Interviewer: The target is a STAS domain-containing protein from Geobacteraceae: METDFKTEVMRDGIVEVINFYGTIDAKAEQQMAALGGRVSGPDIRCDFSGTGRINSMGIAFLLRLFKALRDERNIRITIRGLSQMNAMLFKMTGIFLLATPES

The starting minibinder is: MSKVMKELKKAANKFKKKGVEVKDLGELFEGESAILLKKKEKSEKEAKKLFKEVKKEIDKVRKKLNMKEPFVKLYVLIDGILFILVADPEPNN

The two are predicted to dock like this:
Amino acid sequence: METDFKTEVMRDGIVEVINFYGTIDAKAEQQMAALGGRVSGPDIRCDFSGTGRINSMGIAFLLRLFKALRDERNIRITIRGLSQMNAMLFKMTGIFLLATPES
Amino acid sequence: MSKVMKELKKAANKFKKKGVEVKDLGELFEGESAILLKKKEKSEKEAKKLFKEVKKEIDKVRKKLNMKEPFVKLYVLIDGILFILVADPEPNN
């Protein structure tokens, strides 16, 4: 039984927050592709505290999204709520070159 | 290590002599055959050339194993660093 992938976009003052939930794998493709259109910037916070497993397809979708947001729209991305395993995965795959982990 | 992972590592390791860093992501992806290839290049032109060489070698593995789906999931250039993510399209054990 899979944990459903879901996202929420909300505002926390002047910052838009994207909350990620569930498993991020190949099934996330359509929601991930549409996600950029749901934010305006210039600063977004990505909260992964509700996420479970992220596989190779999930990483590919995140890299594509974050690269487009940073490079095409000049949006500043911060990340919070990662597990130790997912934080190591983000570090090794280059996501932290596109987005800054919150301390 | 799966048969797919063994073949992918063999193909990817050919590029270490060209300065490519090759990382096995299998433990982080739990049961998935996944490899990251990484190299800082001088230009986008050189990065694209290297990617084409890598893709050609990885495609040989797919053909050898008679698989339909490509193993290259994404390539991206970030701040002069080429990243190529290679993984089994059917990540099951």

Designer: All structures and outcomes here are computed, with no experiment to confirm them.

Interviewer: The first step changes the binder by K23R+L28P. K23 in strand 1 touches target M92, and L28 in helix 2 touches target M88, L89 and M92. What is the expected effect?

Designer: It is expected to diminish binding. R23 has no lasting contact, and P28 only grazes target L89 and M92. Proline may disturb the helix, though either change could be responsible. The starting design remains our template.

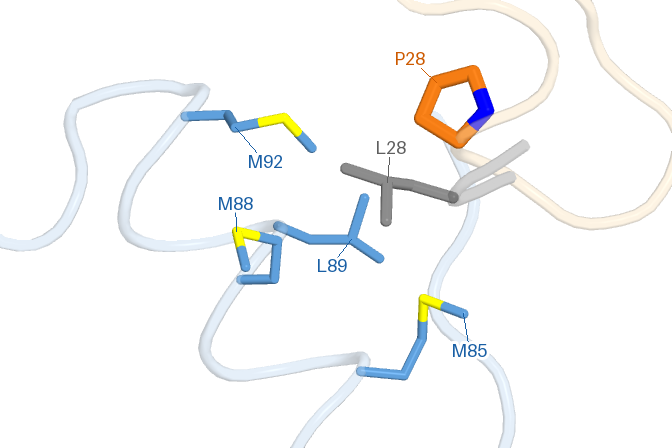
L28P, old side chain gray and new orange, with target M85, M88, L89 and M92 in blue. The close-ups each come from a single predicted structure, whose polar contacts are dashed; the discussion ignores those that don't recur across predictions.

Interviewer: L28S+F29E replaces that leucine and its neighbor, which lies against target N55, S56, I59 and L89. Is this worse than the template?

Designer: Yes, it is predicted to be worse. S28 just brushes target R53, and E29 finds no stable partner. Polar side chains probably cover this largely hydrophobic patch poorly.

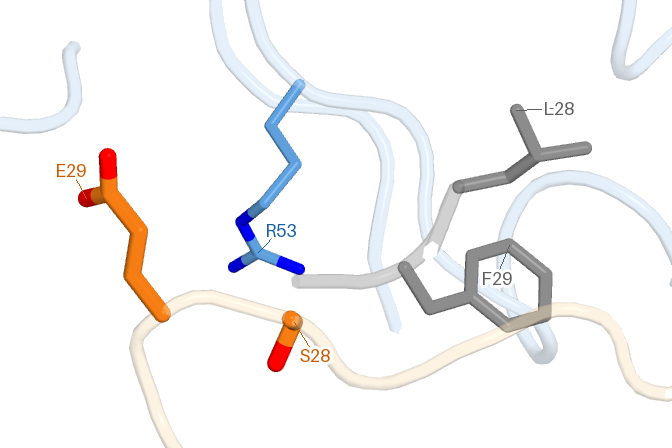
L28S+F29E with target R53, the old binder overlaid on the new pose.

Interviewer: L36K alters a strand 2 residue that skims target M92 and T93. Stronger or weaker?

Designer: Weaker, as modelled. K36 hydrogen-bonds to the backbone of target M92, and binder F29 reaches target T93, but binder F83 loses target T93 and G94. The bond may not repay that lost packing.

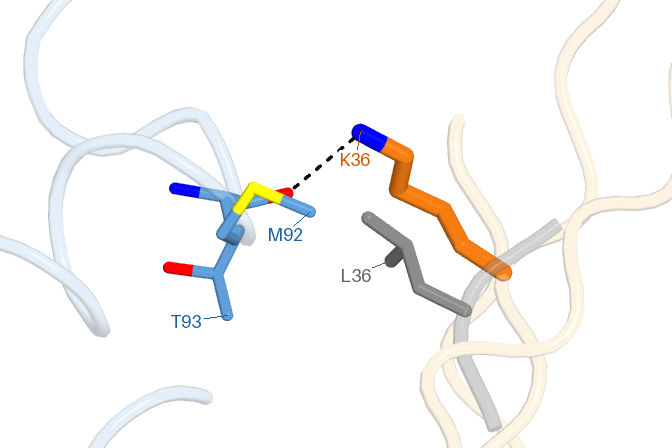
L36K beside target M92 and T93.

Interviewer: In strand 3, I78 rests on target L97 and L98. Does I78V help or harm?

Designer: It harms predicted binding greatly. V78 keeps both partners, while binder K23 loses target M92. Valine may fill the space less well, but the contacts hardly explain so large a drop.

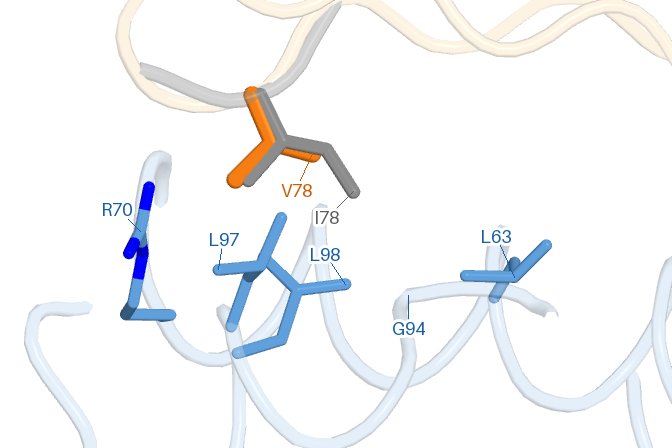
I78V with target L63, R70, G94, L97 and L98.

Interviewer: How do you rate K23Y, replacing the lysine against target M92?

Designer: Most likely beneficial, by the prediction, and it becomes the template. Y23 meets the same methionine, whose side chain plausibly suits an aromatic ring better than a charged lysine.

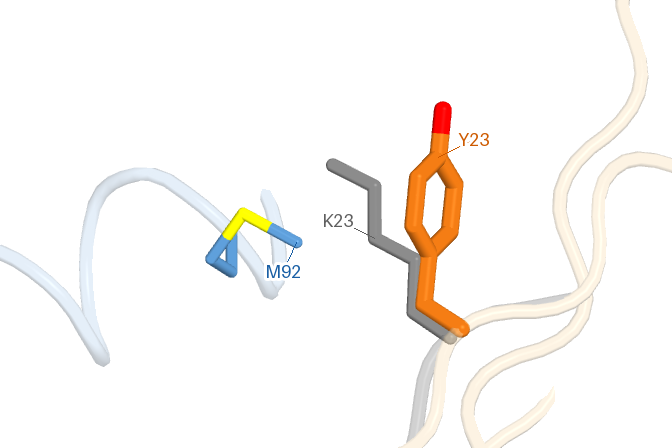
K23Y beside target M92.

Interviewer: Take E32D+V76A+D79G. Loop residue E32 hydrogen-bonds to target S56, V76 in strand 3 touches target K67, and loop residue D79 forms a salt bridge with target R70. Is this stronger?

Designer: No, it is predicted to be far weaker. D32 keeps the hydrogen bonds, but A76 and G79 disengage, and binder L77 loses its backbone bond to target K67. Loosening that edge probably contributes.

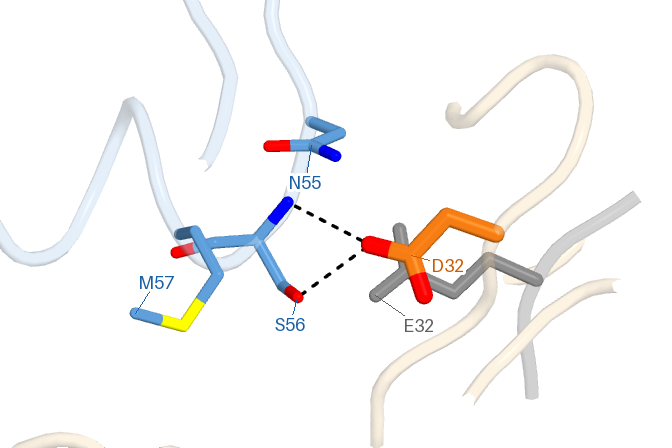
E32D with target N55, S56 and M57.

Interviewer: F29 now contacts target I54, N55, S56, I59 and L89. What should F29L do?

Designer: It is expected to leave binding about the same, so the template stays. L29 touches target R53 and N55, while binder L28 trades target M88 for N55 and S56, perhaps compensating for the missing ring.

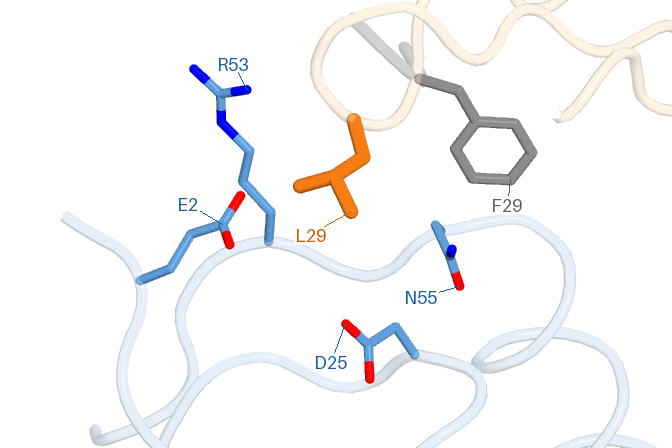
F29L with target E2, D25, R53 and N55, the old binder overlaid on the new pose.

Interviewer: F29L+V72N pairs that change with one in strand 3, where V72 has no regular target contact. Is it worse?

Designer: No, it is predicted to be better, and both changes enter the template. L29 meets target N55, S56 and L89. N72 takes over target M57 from binder K73, and binder L74 loses target L63. Since F29L alone is neutral, V72N seems to supply the gain, possibly in concert with it.

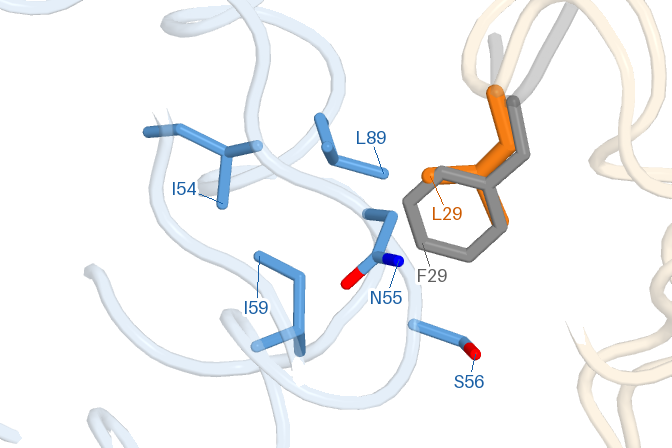
F29L with target I54, N55, S56, I59 and L89.

Interviewer: In S33P+R62H+L74H, loop residue S33 and R62 in helix 3 lack consistent contacts, while L74 in strand 3 touches target A60. Stronger or weaker?

Designer: Stronger, as computed, and all three carry forward. H74 still touches target A60, and the others remain unengaged, so the contacts leave the gain unexplained. Proline might stiffen the loop.

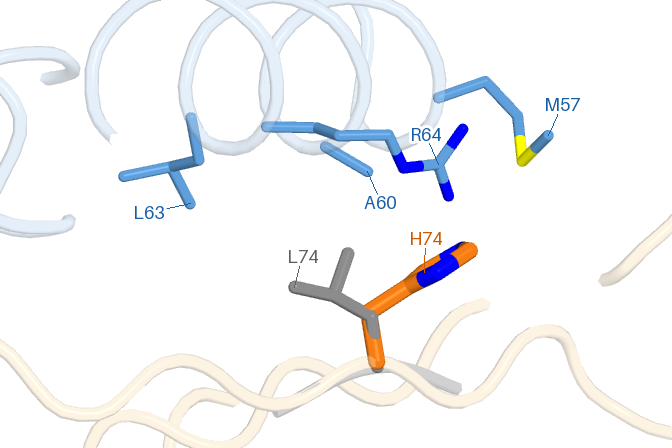
L74H with target M57, A60, L63 and R64.

Interviewer: L28 sits against target M88 and L89, and D79 pairs with target R70. Does L28I+D79R help or harm?

Designer: It harms modelled binding. I28 adds target M85 and M92, but R79 puts a positive charge beside target R70, and binder E30 loses target R53. Repulsion may outweigh the added packing.

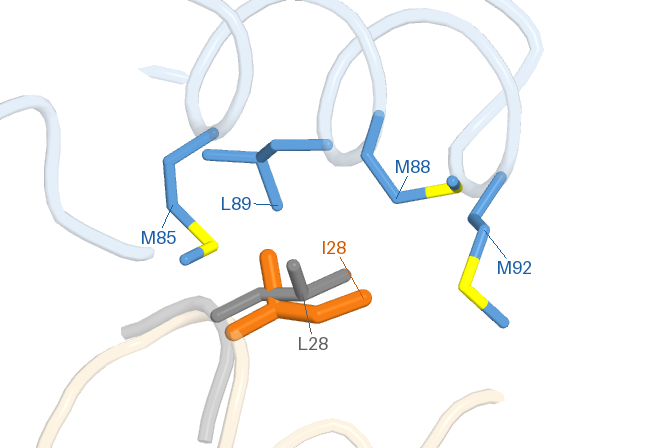
L28I with target M85, M88, L89 and M92.

Interviewer: Rate L29D, replacing the leucine on target N55, S56 and L89.

Designer: Most likely harmful, the prediction says. D29 gives up those partners for a salt bridge with target R53, which apparently cannot replace the nonpolar packing.

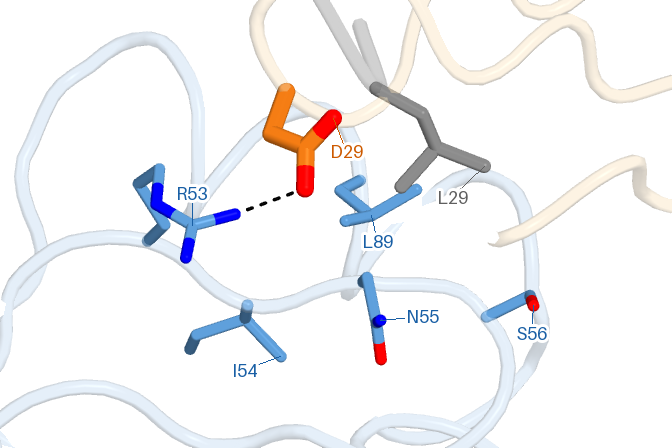
L29D with target R53, I54, N55, S56 and L89.

Interviewer: Consider E27Y+D79V+L85R. E27 in helix 2 grazes target M85, D79 pairs with target R70, and L85 in strand 4 contacts target S56 and I59. Is this stronger?

Designer: No, it is predicted to be far weaker, with a placement too uncertain for reading contacts. Burying arginine near target I59 and removing the salt bridge are both plausible causes.

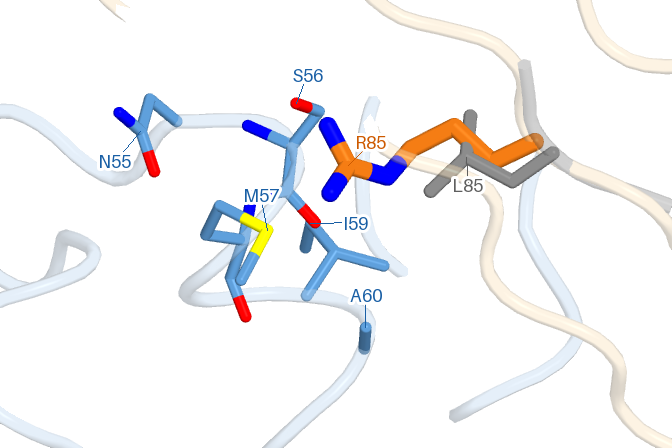
L85R with target S56, I59 and nearby residues, the variant overlaid on the earlier design's pose.

Interviewer: E32 bonds to target S56, which A87 in strand 4 scarcely reaches. What do you expect from E32D+A87V?

Designer: It is expected to diminish binding sharply. D32 keeps the bonds, and V87 presses against target S56 and M57, but binder L28, E30 and L85 lose target L89, R53 and I59, respectively. A shorter acid, a bulkier neighbor or both may shift the fit.

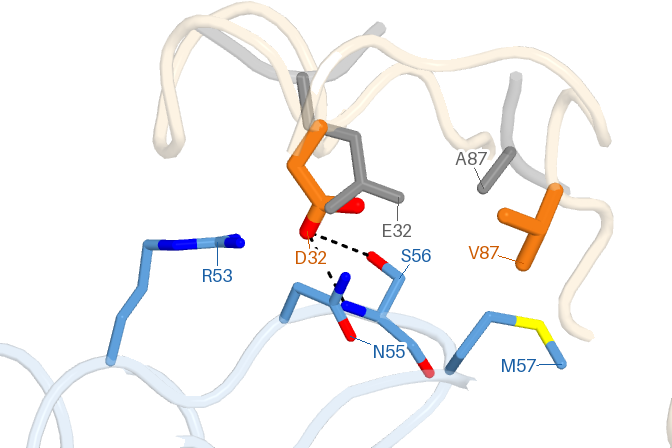
E32D+A87V with target R53, N55, S56 and M57.

Interviewer: L25 in helix 2 leans on target M92. Is L25H worse than the template?

Designer: Yes, far worse in the prediction. H25 holds no contact, and binder L28 and E30 lose target L89 and R53, respectively. The more polar histidine probably unsettles this helix against the target.

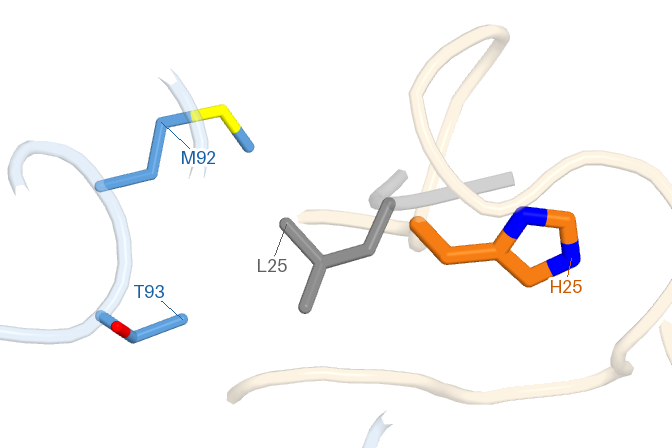
L25H beside target M92 and T93.

Interviewer: A87R replaces the alanine just within reach of target S56. Stronger or weaker?

Designer: Much weaker, as modelled, although R87 hydrogen-bonds to target S56 and touches target M57. Together with the valine variant, this suggests there is little room here.

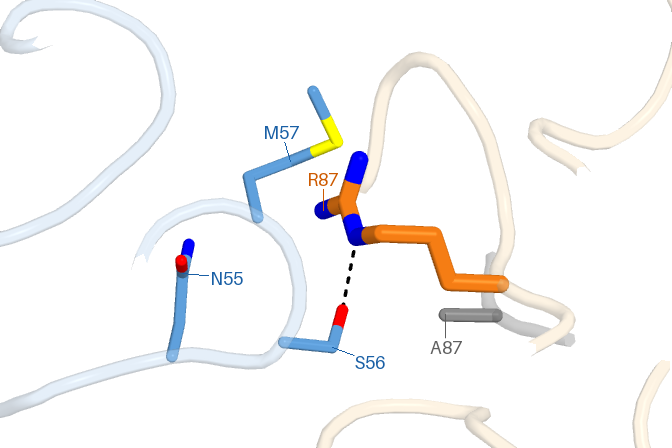
A87R with target N55, S56 and M57.

Interviewer: In K73F+I78F+F83Y, K73 in strand 3 now lacks a partner, I78 contacts target G94, L97 and L98, and F83 in strand 4 contacts target T93, G94 and L97. Help or harm?

Designer: It harms predicted binding greatly. F73 stays unengaged, F78 adds target K67, and Y83 loses target L97. Despite new contacts elsewhere, binder L77 loses its backbone bond to target K67. Crowding is plausible, but no single change can be blamed.

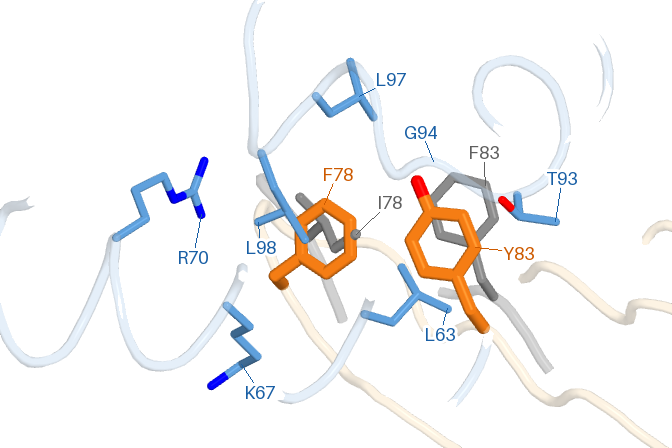
I78F+F83Y with target K67, T93, G94, L97, L98 and nearby residues.

Interviewer: Which design comes out best overall?

Designer: The one carrying K23Y+F29L+S33P+R62H+V72N+L74H, predicted to bind far better than the start, with a confidently modelled interface: MSKVMKELKKAANKFKKKGVEVYDLGELLEGEPAILLKKKEKSEKEAKKLFKEVKKEIDKVHKKLNMKEPFNKHYVLIDGILFILVADPEPNN

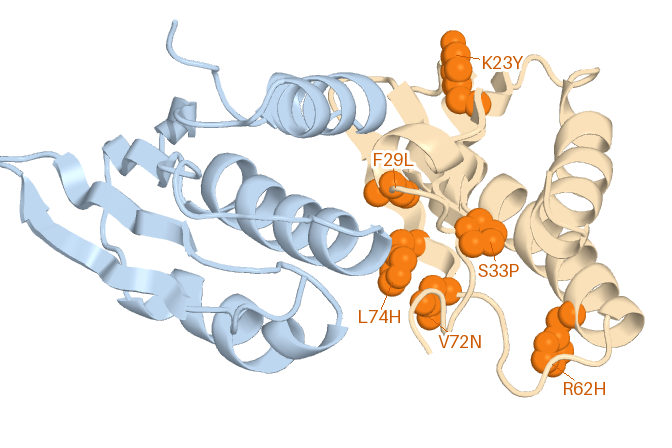
The final complex, target pale blue and binder pale orange, with side chains that differ from the start as orange spheres.

Interviewer: What does this target want from a binder?

Designer: The predictions favor closely fitted nonpolar packing: binder Y23 and L25 on target M92, L28 and leucine or phenylalanine at 29 around target L89, I78 and F83 around target L97, and L85 on target I59. Binder N72 and H74 cover target M57 and A60.

The favored designs also keep polar links from binder E32 to target S56, the binder L77 backbone to target K67, and binder D79 to target R70, though none is tested alone.

The predictions argue against histidine at binder position 25, acids at 29, lysine at 36, shrinking I78 and enlarging A87. An added hydrogen bond or salt bridge is not favored here when it costs packing.